Researcher: The binder covers an exposed strand, nearby loops and a helix on the target, an ILEI/PANDER domain-containing protein.

The target is: MPTKITNICQKCGSDQVVFTSDPHQTYIFVKIQTSESQEYSISVNGVKFPLKEVGLLAIVIDACVGKVTKETFFPEEKIKLIENYIKTGIPQRSLVVLTSRGNITNLNISQALMTLGIAKPPNLHNAEHIRFLGFRGNFKPSWVKLFKGLPAEQDSDVIEKYIPLQLEEYGCARVNTSKRKDLELLKQALRMP

The starting minibinder is: MTEIYLRIILEKNPDHVDIYIDIRASNGERIQIYFKVHQSFEEAAKKAEKLFEKLMEILKKLQ

Backbone model:
Amino acid sequence: MPTKITNICQKCGSDQVVFTSDPHQTYIFVKIQTSESQEYSISVNGVKFPLKEVGLLAIVIDACVGKVTKETFFPEEKIKLIENYIKTGIPQRSLVVLTSRGNITNLNISQALMTLGIAKPPNLHNAEHIRFLGFRGNFKPSWVKLFKGLPAEQDSDVIEKYIPLQLEEYGCARVNTSKRKDLELLKQALRMP
Amino acid sequence: MTEIYLRIILEKNPDHVDIYIDIRASNGERIQIYFKVHQSFEEAAKKAEKLFEKLMEILKKLQ
Repeated sequence: MPTKITNICQKCGSDQVVFTSDPHQTYIFVKIQTSESQEYSISVNGVKFPLKEVGLLAIVIDACVGKVTKETFFPEEKIKLIENYIKTGIPQRSLVVLTSRGNITNLNISQALMTLGIAKPPNLHNAEHIRFLGFRGNFKPSWVKLFKGLPAEQDSDVIEKYIPLQLEEYGCARVNTSKRKDLELLKQALRMP
Repeated sequence: MTEIYLRIILEKNPDHVDIYIDIRASNGERIQIYFKVHQSFEEAAKKAEKLFEKLMEILKKLQ
């Protein structure tokens, strides 16, 4: 039957739609929770990483496998270490999720965030929450996004995002080179709707 | 038996919609396509749903 569409996600998050025939996970689900319930956390595919103190939580995820490879918390007294961690401590082909809790003074990471796919250095203020989805690699994915602002002015306490795994531009996939004429024709047709 | 999987992801932006199309075979072969369209998110999603259905029909014939 050509109409088996059991795994289509018609609406996944506020700004994404996913259609998929893959019965296995082909994306990771990231949730950043702030403020309202006194629960600050990052969740990756339902696994919760709480942020219980003032500071910044960083979650690193292998973009090819979809597994969390590193969880790092920076308390207020270690805020100066964050810039170097971002610049040097994150492997290639990693998804990076950052969230902050509390008023963090001297958070000087604007240039470091540019190494994670932001095109322009953001103007970060001490009292703003930071919620960030980034990528370590030569490619700048369109899903890279910074959500920043004063806690009282944010649109939502929750950011939910489905992030695709194994994009060719990530550099993960090792594709067999056998020719598939029908697949190449489909590729051309899809580029010229 | 080689299975073929299809995924289409749309992401809304202020002035365009990003579209990622991924066709993957169980033997590891892949075609991945990215492009932008300058349409409303709703219009793009409707077209993408129709495209997904058509591609699934075509890909099923290749199995």

Modeller: The binder's first strand pairs with the target backbone from Asp15 to Ser21, while its third strand and helix reach the target helix around Leu183 and Leu190. All structures and outcomes here come from computation, not measurement.

Researcher: Evaluate L10D, F52M and L55Y together: better binder, worse, or equivalent?

Modeller: A worse binder, by prediction. Originally, binder Leu10 and Phe52 rest against target Phe19, and binder Leu55 against target Leu190. This candidate cannot be placed reliably. Disrupted hydrophobic packing is plausible, but no single substitution takes the blame.

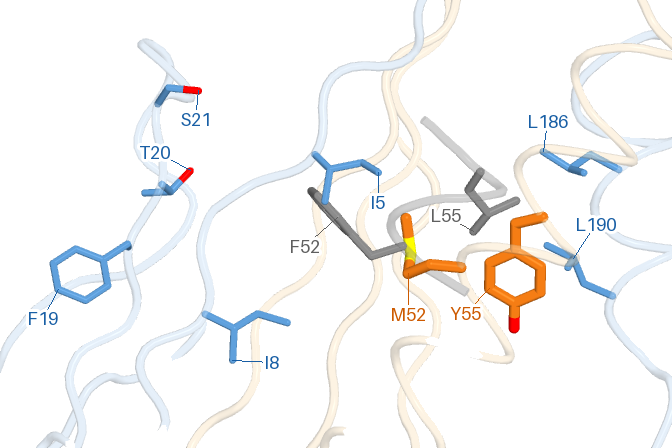
F52M and L55Y near target Phe19 and Leu190, with old side chains gray, new ones orange and target residues blue. Only one of the repeated predictions is pictured each time, with dashes for its possible hydrogen bonds; the text counts only contacts that most of the models share.

Researcher: Say whether A25Y raises binding.

Modeller: It does in the model, and joins the working design. Ala25, on the binder's second strand, has no stable contact. Tyrosine reaches the target helix, lying against Lys179 and hydrogen-bonding to Asp182, which probably explains the gain.

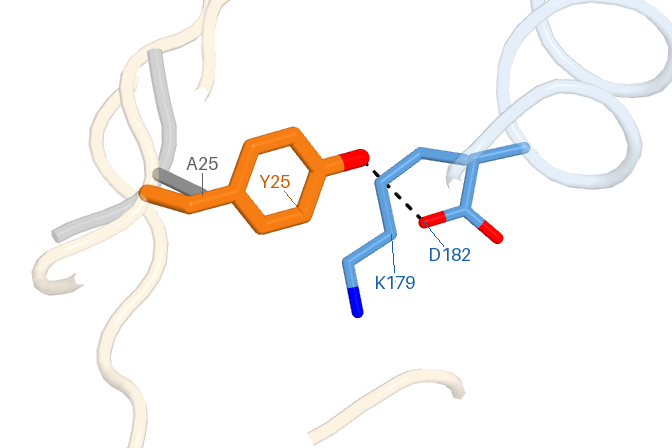
A25Y with target Lys179 and Asp182.

Researcher: Does L10K bind better or worse than the working design?

Modeller: Far worse; predicted binding drops sharply. Binder Leu10 pairs its backbone with target Val17 and covers target Phe19. With lysine, no dependable arrangement emerges, suggesting that charge suits this hydrophobic spot poorly.

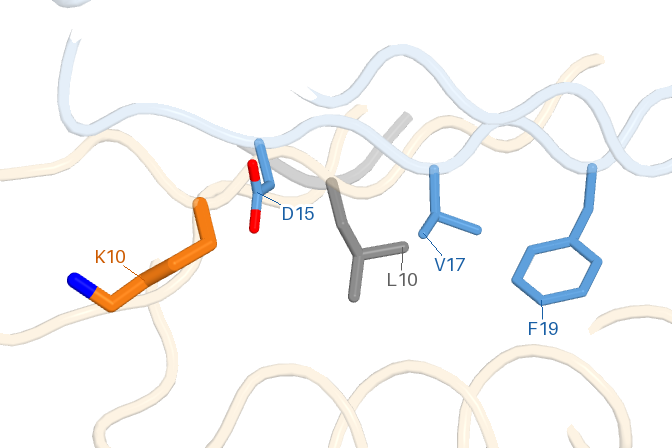
L10K laid onto the earlier design's pose, with target Asp15, Val17 and Phe19.

Researcher: How would I33L change engagement with the target?

Modeller: It leaves modelled engagement about the same, so isoleucine stays. Ile33, on the binder's third strand, sits against target Leu183 and Leu190. Leucine only grazes them, but its similar size and hydrophobicity may suffice.

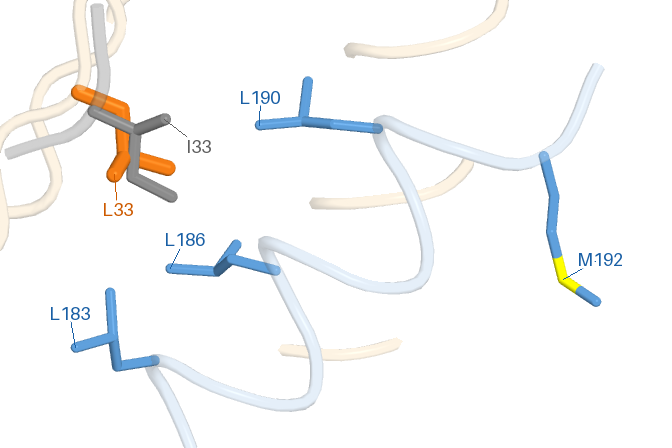
I33L with target Leu183, Leu186 and Leu190.

Researcher: Is Q32R better, worse, or equivalent?

Modeller: Worse, as predicted. Gln32, on the binder's third strand, hydrogen-bonds to the backbone of target Gln166 and Glu168. Arginine still touches target Leu167 and Glu168 but loses those bonds, so the shorter amide seems to fit better.

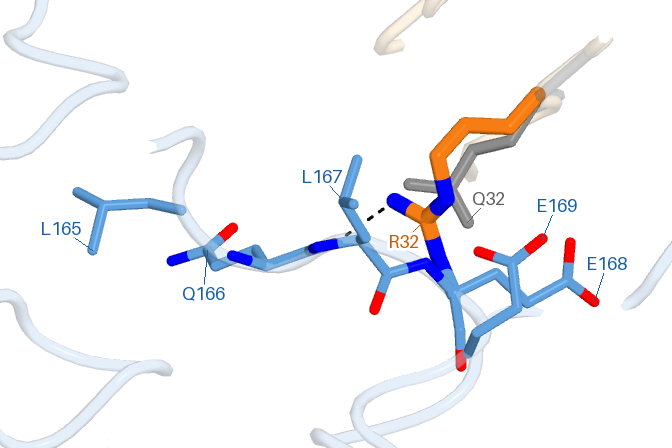
Q32R with target Gln166, Leu167 and Glu168.

Researcher: Does L51Q raise binding?

Modeller: It does, by a large predicted margin, and is carried forward. Leu51 in the binder's helix touches target Leu190, whereas glutamine has no lasting target contact. Elsewhere, binder Arg7, Arg24 and Ile33 gain contacts while Ile31 and Gln32 lose some. These shifts don't clearly explain so large a gain.

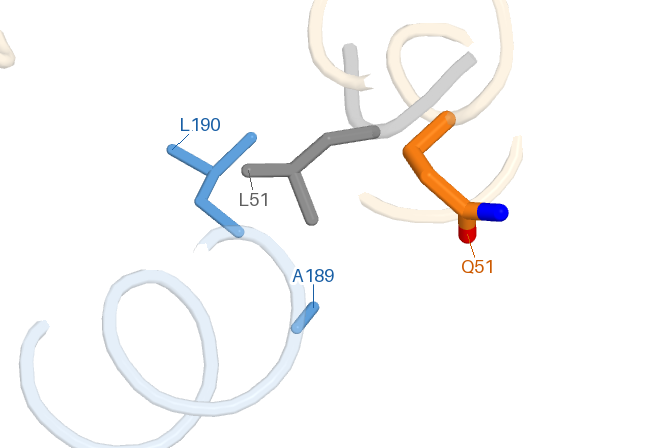
L51Q with target Ala189 and Leu190.

Researcher: Does D18E bind better or worse than that working design?

Modeller: Much worse; computed binding falls steeply. Asp18, on the binder's second strand, hydrogen-bonds to target Ser142. Glutamate keeps that bond, but contacts with target Pro23, His24 and Trp143 are lost elsewhere. Its extra length may nudge the sheet out of position.

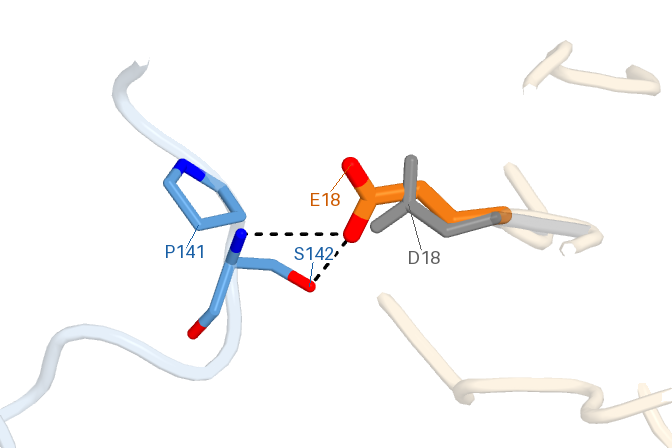
D18E with target Pro141 and Ser142.

Researcher: How would D22F change engagement?

Modeller: It greatly weakens predicted engagement. The binder's second-strand Asp22 hydrogen-bonds to target Thr26, despite lying near the target's own negatively charged Asp22. Phenylalanine instead leans on target Pro164 and Leu167, and binder Arg7 rearranges its hydrogen bonds. The polar network appears more valuable than the added packing.

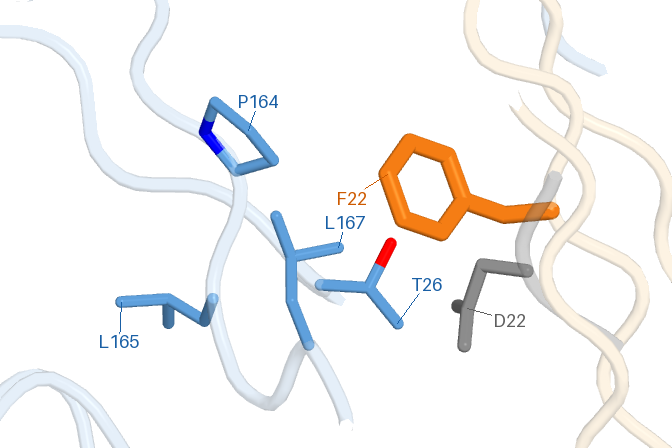
D22F with target Thr26, Pro164 and Leu167.

Researcher: Evaluate Y5H, E11Y and K47I together.

Modeller: A far worse binder in the model. On the binder's first strand, His5 loses tyrosine's contact with target Pro23, and Tyr11 trades a salt bridge to target Lys161 for contacts with target Tyr162 and Pro164. In the binder's helix, Ile47 cannot make lysine's hydrogen bond to the target Met192 backbone. Any of these losses could contribute.

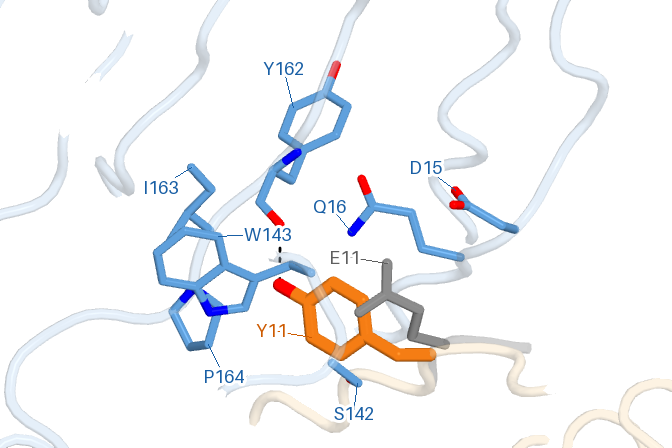
E11Y with target Gln16, Trp143, Tyr162 and Pro164.

Researcher: Say whether combining Y5F, R7T and N13G raises binding.

Modeller: It does, by prediction, and all three enter the working design. Binder Phe5 preserves ring packing against target Asp22 and Pro23. Binder Thr7 gives up arginine's reach to target Val18 and Tyr27 but hydrogen-bonds to target Thr20 and Thr26. In a binder loop, Gly13 loses asparagine's faint contact with target Ser142. Threonine's compact polar fit may help, though its effect isn't isolated.

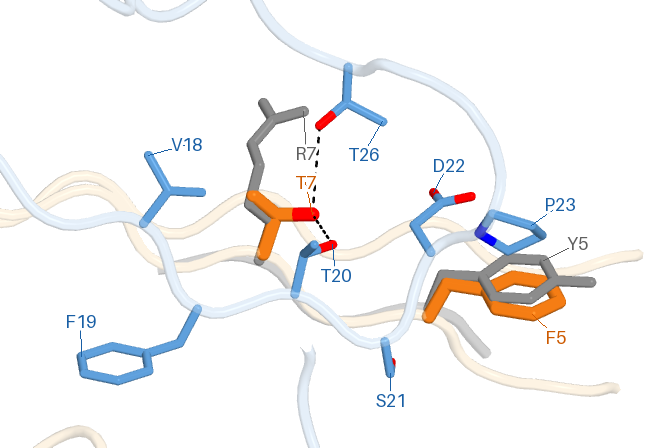
R7T and Y5F with target Thr20, Asp22, Pro23 and Thr26.

Researcher: Does a candidate with E11R, D22L and R24L bind better or worse?

Modeller: Far worse; expected binding drops heavily. Binder Arg11 forms a salt bridge with target Asp15, replacing glutamate's with target Lys161. On the binder's second strand, the leucines remove the hydrogen bond to target Thr26 and the salt bridge to target Asp22. Losing these polar pairings probably hurts, in unknown proportions.

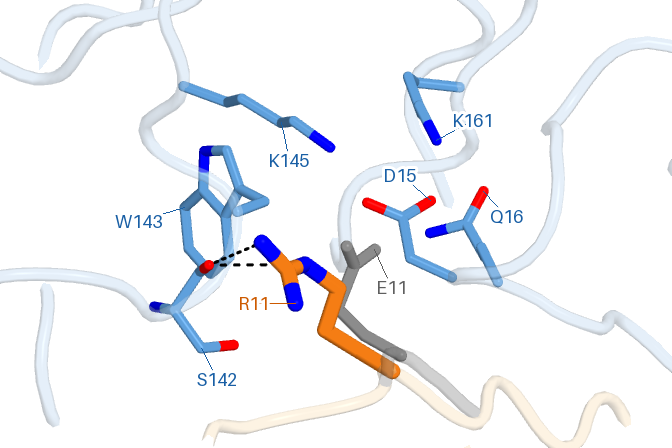
E11R with target Asp15, Ser142 and Lys161.

Researcher: What would F5N do to engagement?

Modeller: It leaves computed engagement essentially unchanged, and phenylalanine stays. Binder Phe5 lies against target Asp22 and Pro23, while asparagine merely brushes target Ser21 and Asp22. The ring looks dispensable, although contacts gained elsewhere may compensate.

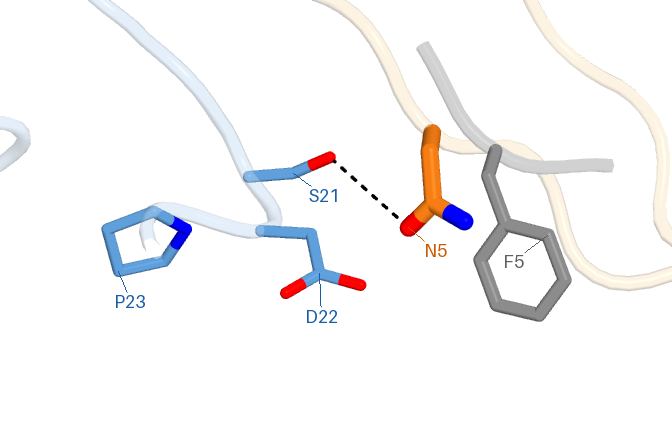
F5N with target Ser21, Asp22 and Pro23.

Researcher: Evaluate L6N, I9K and K12R: better, worse, or equivalent?

Modeller: Far worse, the prediction says. All lie on the binder's first strand. Its Asn6 and Arg12 retain backbone pairing with target Ser21 and Asp15. Binder Ile9 nestles against target Val18 and Pro164; lysine leaves that proline and bonds to the target Tyr162 backbone. Charge in this hydrophobic patch may be costly, but the other substitutions could also matter.

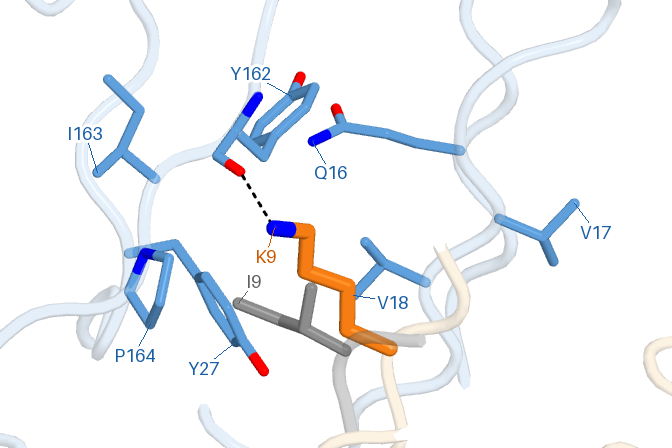
I9K with target Val18, Tyr27, Tyr162 and Pro164.

Researcher: Do L6A, I8V and I21E together raise binding?

Modeller: They don't; predicted binding is flat, and none is kept. Binder Ala6 and Val8 maintain pairing with target Ser21 and Phe19, presumably because those bonds use the binder's backbone. On its second strand, Glu21 loses isoleucine's packing against target Leu190 and only skims target Met192.

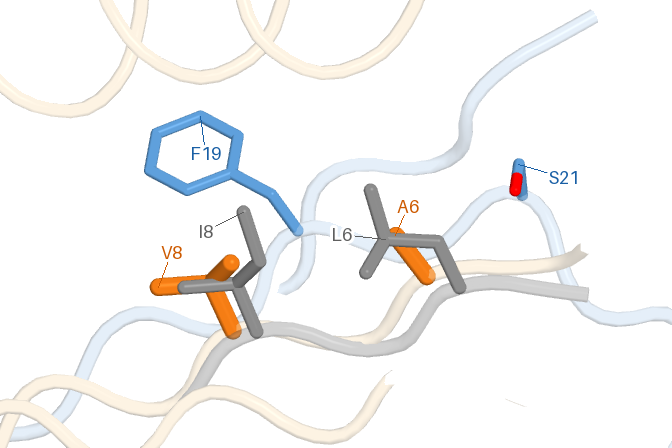
L6A and I8V with target Phe19 and Ser21.

Researcher: How would I9Y change engagement?

Modeller: It weakens modelled engagement. Tyrosine keeps isoleucine's contacts with target Val18 and Pro164 and adds target Tyr162, yet binder Thr7 and Arg30 lose hydrogen bonds to target Thr26. The bulkier ring may displace its neighbours.

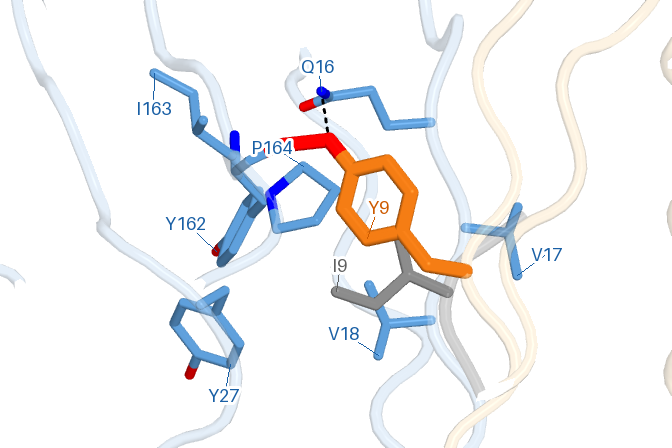
I9Y with target Val18, Tyr162 and Pro164.

Researcher: Which design comes out best overall?

Modeller: The one carrying Y5F, R7T, N13G, A25Y and L51Q, predicted to bind far better than the start, with a confidently modelled interface.

Its sequence is: MTEIFLTIILEKGPDHVDIYIDIRYSNGERIQIYFKVHQSFEEAAKKAEKQFEKLMEILKKLQ

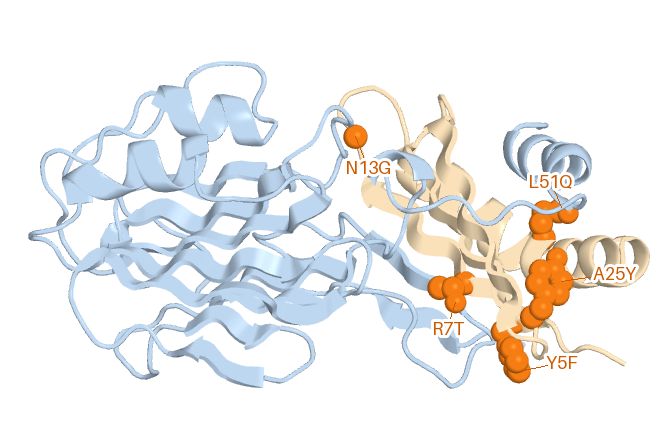
The whole final complex, with the target pale blue, the binder pale orange and side chains that differ from the start as orange spheres.

Researcher: What does this target want from a binder?

Modeller: The predictions favor a strand paired along target Asp15 to Ser21, with compact hydrophobic Ile9 and Leu10 on the binder facing target Val18 and Phe19. Binder Phe52 also covers that phenylalanine, while binder Ile31, Ile33, Phe35 and Leu55 meet the target's leucine-rich helix.

Around this packing they favor well-fitted polar groups on the binder: Asp18 for target Ser142, Asp22 for target Thr26, and Gln32 beside target Gln166. Binder Thr7, and Glu11 opposite target Lys161, look useful too, though only tested in combinations. Tyrosine is preferred over alanine at binder position 25 and glutamine over leucine at 51, although neither holds a steady target contact in the final model.

Smaller side chains appear tolerated at binder positions 5, 6 and 8. The predictions disfavor charge at 10, bulk and possibly charge at 9, longer side chains at 18 and 32, and a hydrophobic replacement at 22.